# Mutating an antibody Fv against Bacteroides RteC

The target is the RteC protein from Bacteroides, possibly just one domain of it: MNNTIIIAQRAYDCTSVSVNNISRACKEIQEFFLHCNNITELCNSMDTPTICNVLSLLLAGNLSLVKDLSLGKRTELEDAFQILLSDILLNAKKCGIMAQRIGEMTARAKK

The starting antibody Fv, numbered sequentially along each chain, is: VH: QVQLVESGAEVKKPGSSVKVSCKASGGSLNLHYISWVRQAPGRGLEWMGRFLPIPGTANYAQNFPGRVTITADKSTSTVYMELRSLTSDDTAVYYCARENKGVGFDVWGQGTMVTVSS VL: AIRMTQSPSTLSASVGDRVTITCRASQTISRWLAWYQQKPGKAPKLLIYDVDSLQSGVPSRFSGSGSGTEFTLTISSLQPDDFATYYCQQIDSSGLTTFGQGTRLEIK

Computed backbone of the complex, before any changes:
Amino acid sequence: MNNTIIIAQRAYDCTSVSVNNISRACKEIQEFFLHCNNITELCNSMDTPTICNVLSLLLAGNLSLVKDLSLGKRTELEDAFQILLSDILLNAKKCGIMAQRIGEMTARAKK
Amino acid sequence: QVQLVESGAEVKKPGSSVKVSCKASGGSLNLHYISWVRQAPGRGLEWMGRFLPIPGTANYAQNFPGRVTITADKSTSTVYMELRSLTSDDTAVYYCARENKGVGFDVWGQGTMVTVSS
Amino acid sequence: AIRMTQSPSTLSASVGDRVTITCRASQTISRWLAWYQQKPGKAPKLLIYDVDSLQSGVPSRFSGSGSGTEFTLTISSLQPDDFATYYCQQIDSSGLTTFGQGTRLEIK
Repeated sequence: MNNTIIIAQRAYDCTSVSVNNISRACKEIQEFFLHCNNITELCNSMDTPTICNVLSLLLAGNLSLVKDLSLGKRTELEDAFQILLSDILLNAKKCGIMAQRIGEMTARAKK
Repeated sequence: QVQLVESGAEVKKPGSSVKVSCKASGGSLNLHYISWVRQAPGRGLEWMGRFLPIPGTANYAQNFPGRVTITADKSTSTVYMELRSLTSDDTAVYYCARENKGVGFDVWGQGTMVTVSS
Repeated sequence: AIRMTQSPSTLSASVGDRVTITCRASQTISRWLAWYQQKPGKAPKLLIYDVDSLQSGVPSRFSGSGSGTEFTLTISSLQPDDFATYYCQQIDSSGLTTFGQGTRLEIK
């Protein structure tokens, strides 16, 4: 997985995106999810300002990065969007597996 | 392969309103900003506003204060622009246009001529 | 609102010429800038978006460049089909859009 994304010749660390940042970003795009079948369709349905807002929310938890991100090409922003969402999905699967195992261990202890 | 088809030409009197429709074929408009742009005869392009049917966000140009409303019918993929309190200065061709995902208008309607005269 | 000023207002050129049209913003803007070609009686046609990205189906002789307040459209070798009016367009972070006043490209 790529731990760094490059937009407009600036590097952004995406090693760990917080749950709060994910929640803020999802709120911004939730209506689009209802009408898209995959990440590519979702990305293609959003204008560039919206992608910049979502990326800033994911990376910083607020819109402070939008001015700098807006200097990036559409293709750079699309690639970053797909990378970050893919990493979020992978991390959610890891958390789900761990939560399942913790539940199994807890059930055994009660017996 | 999305096409935008606008409603027919209109002749209006000063003080009245006009409502122009823009219907998509070959795709949905629901997740795309649709802008309205007008052009008076022999003049340049003037942006009027845009509307995103989902979630229902609008932005309007400041030089039409309170005169423009853009709405949509999501079930028919149709966007409407209403311009109120018409004057002869509003005589123009009115275009609808779909925003390209890269911040440009890649699909345009054929234009609707609106003539305002007494 | 951000003003976009094009120069020149009218440009006379011959087939084969290299043509440059400039669009200047009243303040620093992002990469959300596009160029359009319009022929009489027709809707505008998108040429360039994101400053320098070529729209599908547009000949490679068209190119865009610029940043900050100054942006250019270049036609490397003018063809007969290129005589038209050209507009730049920007959108800001609030969704407000501004067109330049246009540049009419004529046969010399």

All structures and outcomes here are computed predictions, and none has been checked by experiment.

## Heavy-chain Leu31Trp

Heavy-chain Leu31, in CDR-H1, rests against the target's Phe32, His35 and Ser45. Assuming the binder acquires Leu31Trp, the complex is predicted to be less stable than with the starting design, our reference for now.

The model cannot place this mutant with confidence, so there are no new contacts to read. The indole ring may simply be too big for the space.

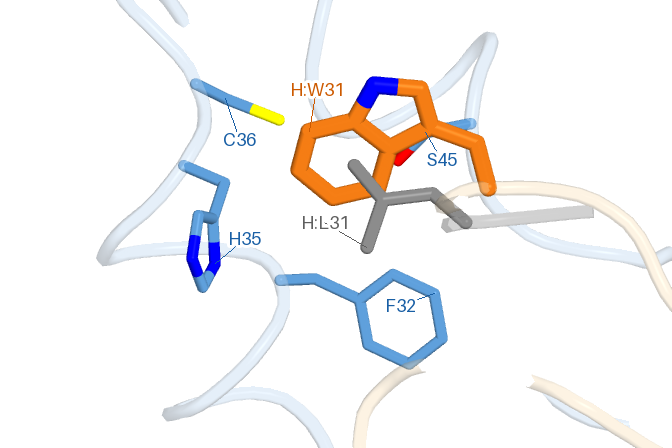
Heavy-chain Leu31Trp near the target's Phe32, His35, Cys36 and Ser45, with the old side chain gray, the new one orange and target residues blue. Only one of the repeated predictions is pictured each time, with dashes for its possible hydrogen bonds; only those that persist from model to model count as bonds in the text.

## Heavy-chain Tyr33Arg

Further along CDR-H1, Tyr33 leans on the target's Asp47. The Tyr33Arg variant shows essentially unchanged predicted binding, so the tyrosine stays.

Arginine touches the target's Met46 and Asp47 and hydrogen-bonds to the Met46 backbone. But it also sits near the target's positive Arg74, and heavy-chain Arg50 loses its salt bridge to Asp47. Gains and losses plausibly cancel.

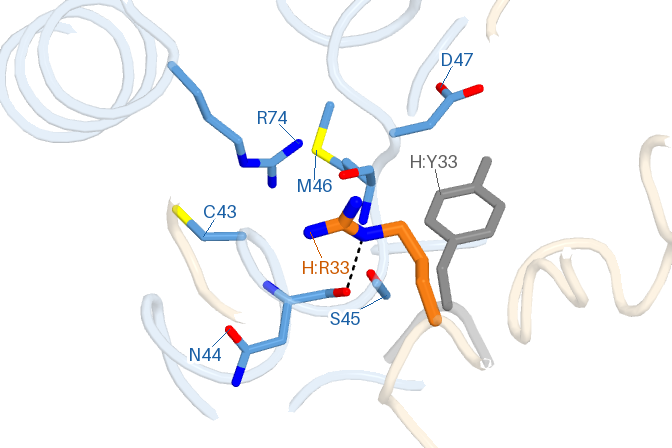
Heavy-chain Tyr33Arg near the target's Met46, Asp47 and Arg74, with the old binder laid onto the new pose.

## Heavy-chain Tyr33Phe

This mutation removes only the hydroxyl from the ring beside the target's Asp47. Honestly, the Tyr33Phe mutant looks like a wash in the model, and the reference stands.

Phenylalanine keeps the Asp47 contact, which suggests the hydroxyl adds little.

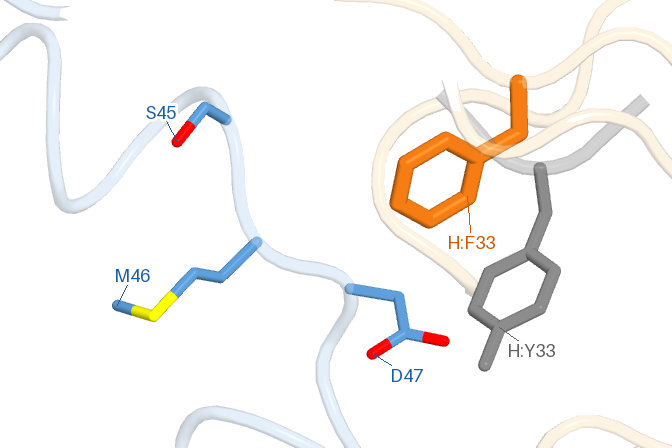
Heavy-chain Tyr33Phe beside the target's Ser45, Met46 and Asp47.

## Heavy-chain Pro55Lys

Pro55, in CDR-H2, sits against Glu31 on a target helix. Pro55Lys makes predicted binding much stronger, and this mutant becomes the reference.

Lysine keeps that contact, adds a salt bridge to Glu31 and hydrogen-bonds to the backbone of the target's Glu28. Next door, heavy-chain Ile54 now reaches the target's Phe32. A flexible, positive side chain seems well suited to this acidic stretch, enough to outweigh salt bridges lost elsewhere by heavy-chain Arg50 and Lys101.

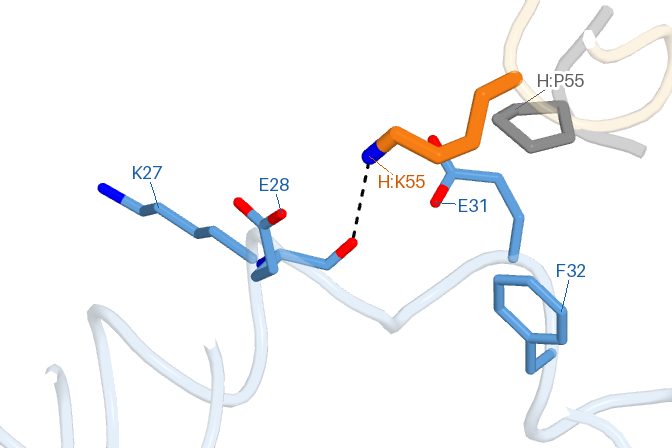
Heavy-chain Pro55Lys beside the target's Lys27, Glu28, Glu31 and Phe32.

## Light-chain Ser93Tyr

Light-chain Ser93, in CDR-L3, just grazes the target's Val66. Here's the takeaway for Ser93Tyr: predicted binding holds steady, and the serine stays.

Tyrosine lies against the target's Lys67, but touching a flexible lysine probably buys little.

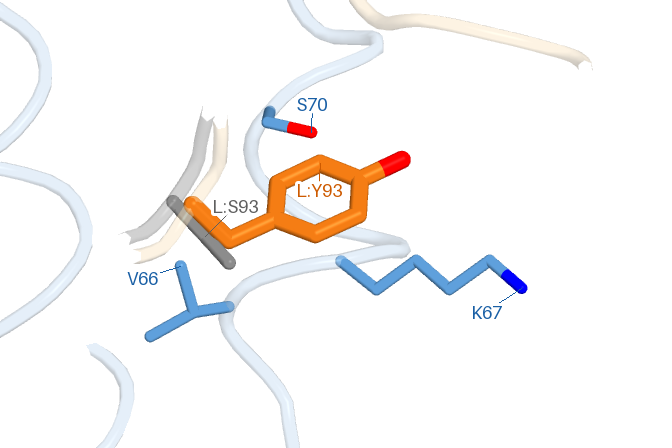
Light-chain Ser93Tyr near the target's Val66, Lys67 and Ser70.

## Light-chain Ser30Gly

In CDR-L1, Ser30 presses against the target's Ser70. The expected consequence of Ser30Gly is strengthened binding, and it joins heavy-chain Pro55Lys in the reference.

Glycine only skims the target's Ser70 and Leu71, yet light-chain Trp32 gains a contact with the target's Val66. Dropping the side chain may let the loop settle more comfortably, with a neighbour collecting the benefit.

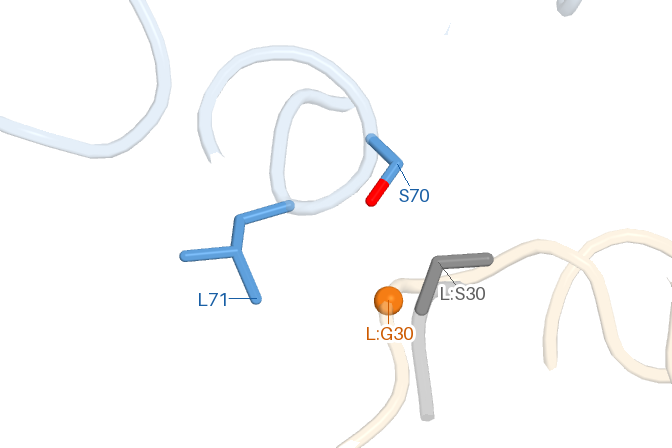
Light-chain Ser30Gly beside the target's Ser70 and Leu71.

## Light-chain Arg31Phe

Arg31, also in CDR-L1, makes a backbone-to-backbone hydrogen bond with the target's Ser70 and lies along Leu71, Gly72 and Lys73. With Arg31Phe, the complex is predicted to be less stable, so the arginine is retained.

The ring covers the same stretch, but the Ser70 bond disappears. So do the contacts from light-chain Trp32 to the target's Val66 and from heavy-chain Val103 to its Pro49. A rigid ring may follow this surface less well than arginine does.

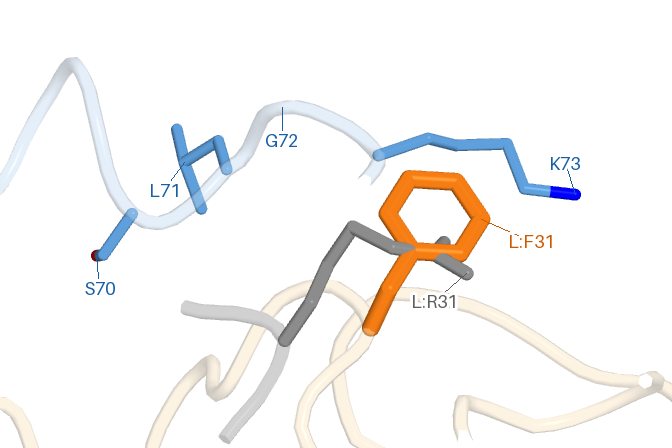
Light-chain Arg31Phe along the target's Ser70, Leu71, Gly72 and Lys73.

## Light-chain Ile29Arg

Ile29, in the same loop, has only a faint contact with the target's Leu71. The Ile29Arg variant shows poorer binding in the model and is dropped.

Arginine hardly reaches the target's Ser70, so the contacts don't explain the loss. Isoleucine here often anchors CDR-L1 in the antibody's core, a job that a charged residue would do badly.

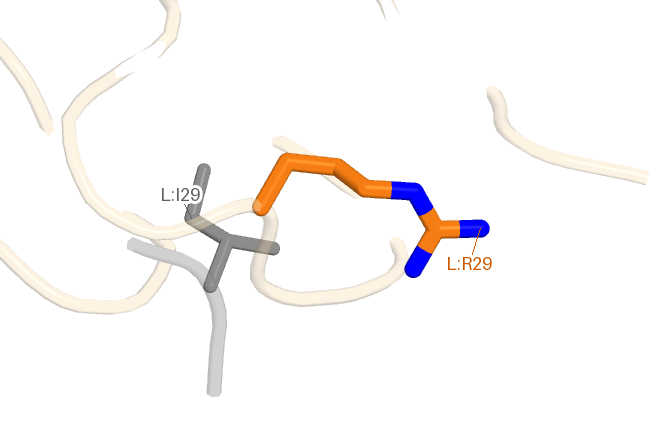
Light-chain Ile29Arg, with no target residue close enough to be drawn.

## Heavy-chain Lys55Tyr

The reference's Lys55 pairs with the target's Glu31 and bonds to the Glu28 backbone. The Lys55Tyr mutant looks like a step backward for predicted binding, so lysine keeps its place.

Tyrosine is well connected: it hydrogen-bonds to the backbone of the target's Lys27, Glu28 and Glu31, and touches Glu28, Glu31 and Phe32. However, it cannot form a salt bridge, and heavy-chain Ile54 loses Phe32. Charge appears to matter more here than broad contact.

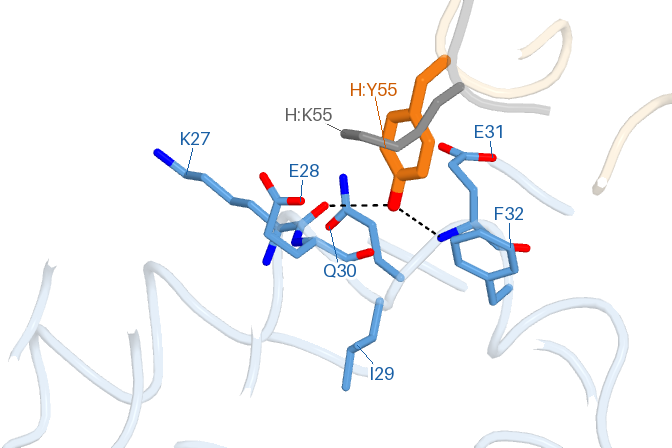
Heavy-chain Lys55Tyr beside the target's helix from Lys27 to Phe32.

## Heavy-chain Ile54Asn

Ile54, in CDR-H2, nestles against the target's Glu31, Phe32 and His35. Ile54Asn makes modelled binding much weaker and is discarded.

Asparagine hydrogen-bonds to His35 but gives up the other two residues, while heavy-chain Lys55 loses both its salt bridge and its backbone bond. The isoleucine probably covers a hydrophobic patch and holds its neighbour in position.

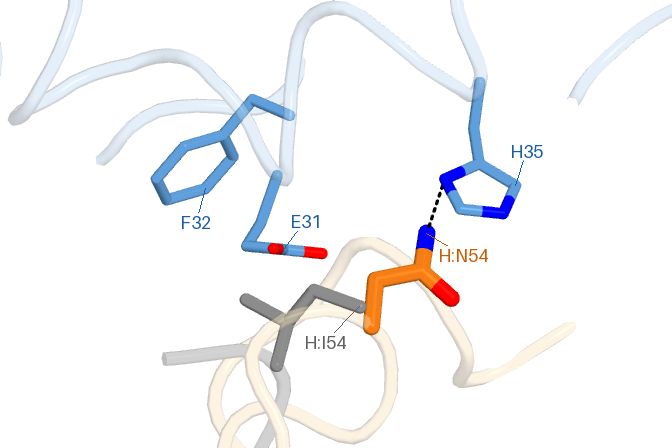
Heavy-chain Ile54Asn against the target's Glu31, Phe32 and His35.

## Light-chain Ser93Asp

In the current reference, light-chain Ser93 rests on the target's Val66. The takeaway for Ser93Asp is that predicted binding deteriorates, and the reference stands.

Aspartate only brushes Val66 and Lys67 on the target, forming no salt bridge. Since neutral tyrosine is tolerated here, an unpaired charge beside a hydrophobic valine is the likely problem.

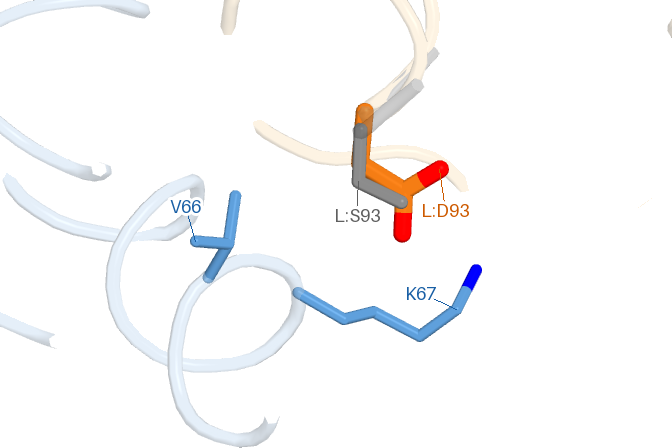
Light-chain Ser93Asp near the target's Val66 and Lys67.

## Heavy-chain Leu31Glu

Heavy-chain Leu31 now sits on the target's Phe32 and His35. The computed consequence of Leu31Glu is weakened binding, so leucine stays.

Glutamate makes only glancing contact with those rings and the target's Ser45. Taken with the tryptophan result, this suggests a spot for a hydrophobic side chain of moderate size.

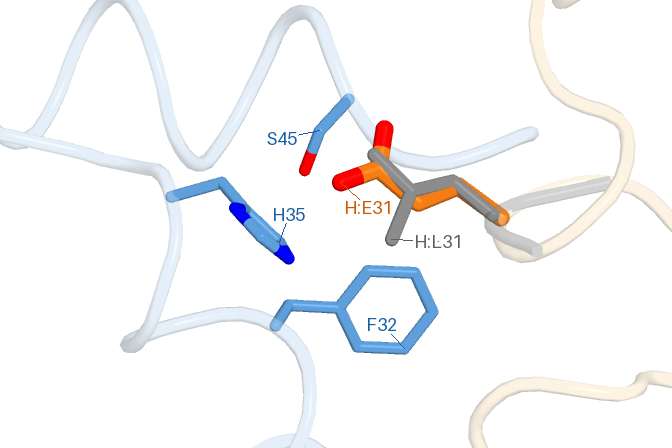
Heavy-chain Leu31Glu near the target's Phe32, His35 and Ser45.

## Heavy-chain Gly102Met

Gly102, in CDR-H3, lies at the edge of contact with the target's Asp47, Thr48 and Arg74. Assuming the binder acquires Gly102Met, the complex is expected to be less stable, and the glycine is kept.

Methionine reaches Arg74, but heavy-chain Leu31 loses the target's His35, and light-chain Arg31 ends up near the target's like-charged Lys73. The added bulk may nudge both chains out of place.

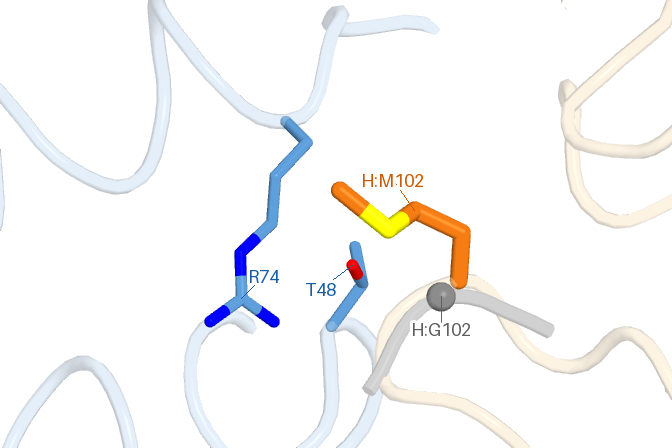
Heavy-chain Gly102Met beside the target's Thr48 and Arg74.

## Heavy-chain Tyr33Leu

In this reference, Tyr33 only grazes the target's Asp47 and Thr50. The Tyr33Leu variant shows far poorer predicted binding and is not carried forward.

Leucine contacts the target's Met46 and Asp47, but the whole pose shifts. Heavy-chain Leu31 leaves the target's Phe32, and heavy-chain Lys55 loses its hold on Glu28 and Glu31. Arginine and phenylalanine, tolerated in the starting design, both have long reach and a flat end, so that shape may help maintain the binding geometry.

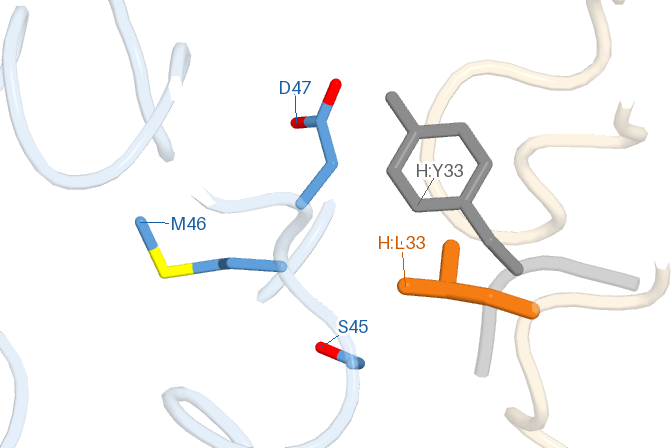
Heavy-chain Tyr33Leu near the target's Ser45, Met46 and Asp47, with the old binder laid onto the new pose.

## Light-chain Arg31Glu

This mutation reverses the charge of the residue that bonds to the target's Ser70 and runs along Leu71, Gly72 and Lys73. In the model, the Arg31Glu mutant looks like a big step backward, and it is dropped.

Glutamate does form a salt bridge with Lys73, but it loses Ser70, Leu71 and Gly72. The target's Val66 and Pro49 also lose contacts, just as with phenylalanine. One charge pair apparently cannot replace a fit along the whole stretch.

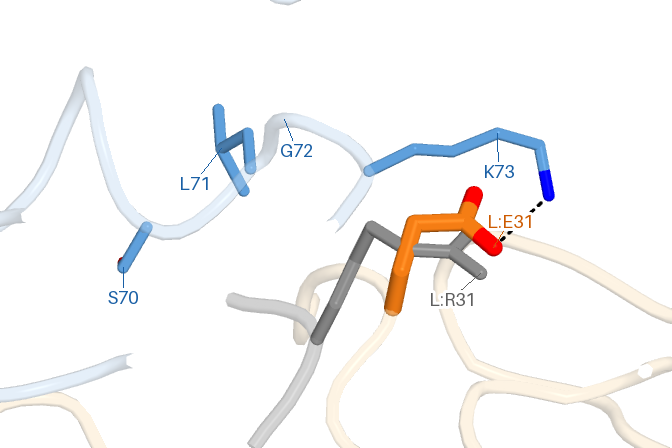
Light-chain Arg31Glu along the target's Ser70, Leu71, Gly72 and Lys73.

## Heavy-chain Leu52Glu

Leu52, in CDR-H2, sits against the target's Phe32. Leu52Glu makes predicted binding weaker, leaving the reference unchanged.

Glutamate finds no lasting partner. Heavy-chain Leu31 also lets go of the target's Phe32 and His35, and heavy-chain Lys55 loses its backbone bond. A charge seems to unsettle the whole hydrophobic cluster.

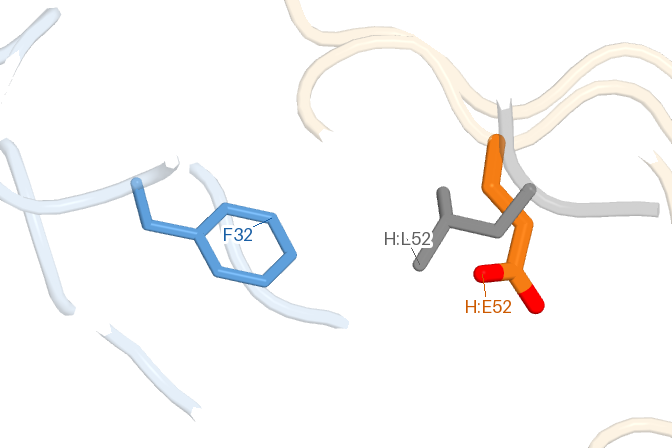
Heavy-chain Leu52Glu near the target's Phe32.

## Heavy-chain Glu99Ser

Glu99, in CDR-H3, touches the target's Asp47, putting two negative charges close together. For Glu99Ser, the takeaway is that predicted binding improves, and the mutation enters the reference.

Serine makes no consistent contact with the target, and nothing new appears elsewhere. The gain most likely comes from removing the repulsion.

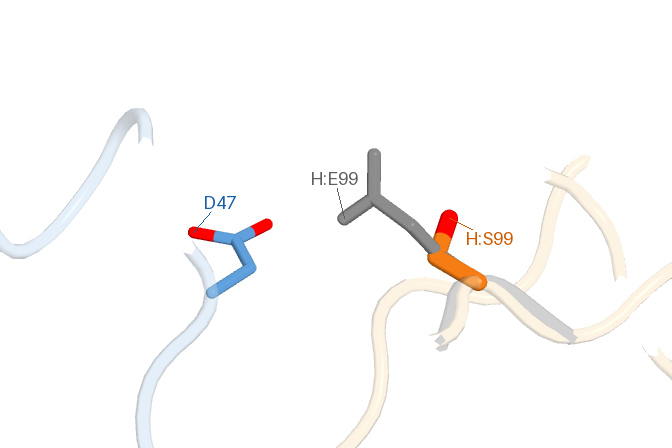
Heavy-chain Glu99Ser near the target's Asp47.

## Light-chain Arg31Tyr

Light-chain Arg31 still holds the target's Ser70 by the backbone and covers Leu71, Gly72 and Lys73. The predicted consequence of Arg31Tyr is greatly weakened binding, so arginine remains.

Tyrosine keeps all these contacts, and light-chain Asp52 even gains a salt bridge to Lys73. The contacts therefore don't explain the drop, and loss of the Ser70 bond cannot be the whole story at this position.

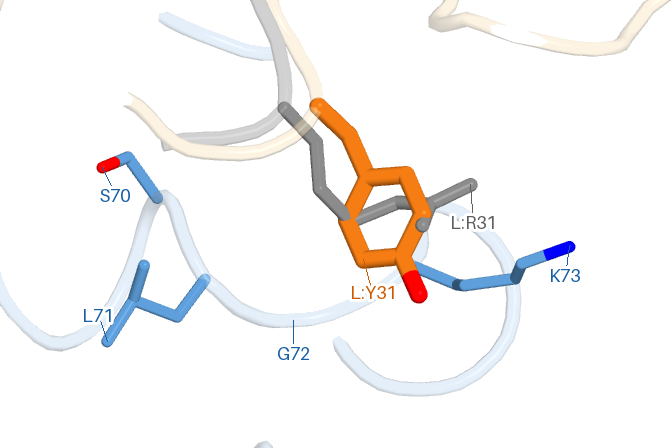
Light-chain Arg31Tyr along the target's Ser70, Leu71, Gly72 and Lys73.

## The best design

The best design combines heavy-chain Pro55Lys + Glu99Ser with light-chain Ser30Gly. It is predicted to bind far better than the start, with a confidently modelled interface.

Its sequence is: VH: QVQLVESGAEVKKPGSSVKVSCKASGGSLNLHYISWVRQAPGRGLEWMGRFLPIKGTANYAQNFPGRVTITADKSTSTVYMELRSLTSDDTAVYYCARSNKGVGFDVWGQGTMVTVSS VL: AIRMTQSPSTLSASVGDRVTITCRASQTIGRWLAWYQQKPGKAPKLLIYDVDSLQSGVPSRFSGSGSGTEFTLTISSLQPDDFATYYCQQIDSSGLTTFGQGTRLEIK

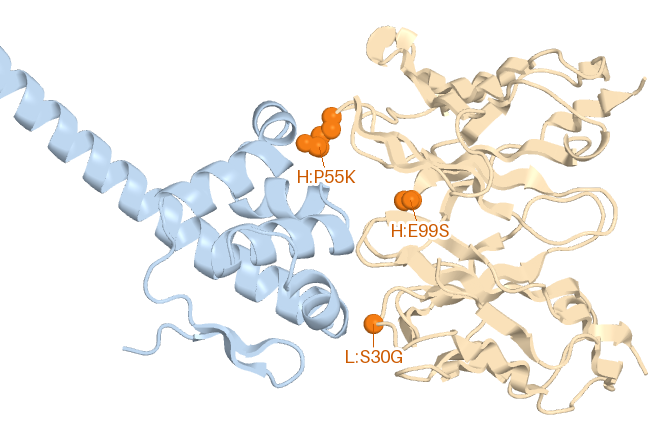
The whole final complex, with the target pale blue, the binder pale orange and the side chains that differ from the start as orange spheres.

## What RteC wants from a binder

Around the target's Phe32 and His35, the predictions favor aliphatic side chains of moderate size: heavy-chain Leu31, Leu52 and Ile54. Beside the target's Glu28 and Glu31, they favor lysine at heavy-chain 55. It keeps its backbone bond and its Glu31 contact in the final model, although the salt bridge no longer shows.

Along the target's Ser70 to Lys73, they favor light-chain Arg31 over every replacement tried, with glycine before it and isoleucine at 29. Near the target's Asp47, they favor a small neutral residue at heavy-chain 99, glycine at 102, and an aromatic ring or arginine at 33.

The middle of the interface rests on residues that no mutant tests. Light-chain Trp32 spans the target's Thr48, Pro49, Cys52, Val66 and Ser70. Heavy-chain Lys101 hydrogen-bonds to the backbone of the target's Thr48 and Arg74, and heavy-chain Val103 covers its Pro49.

The predictions argue against polar or oversized residues on the Phe32 patch, acids beside the target's Asp47 or Val66, and leucine at heavy-chain 33. They also warn against chasing a single new hydrogen bond or salt bridge at the cost of the fit around it.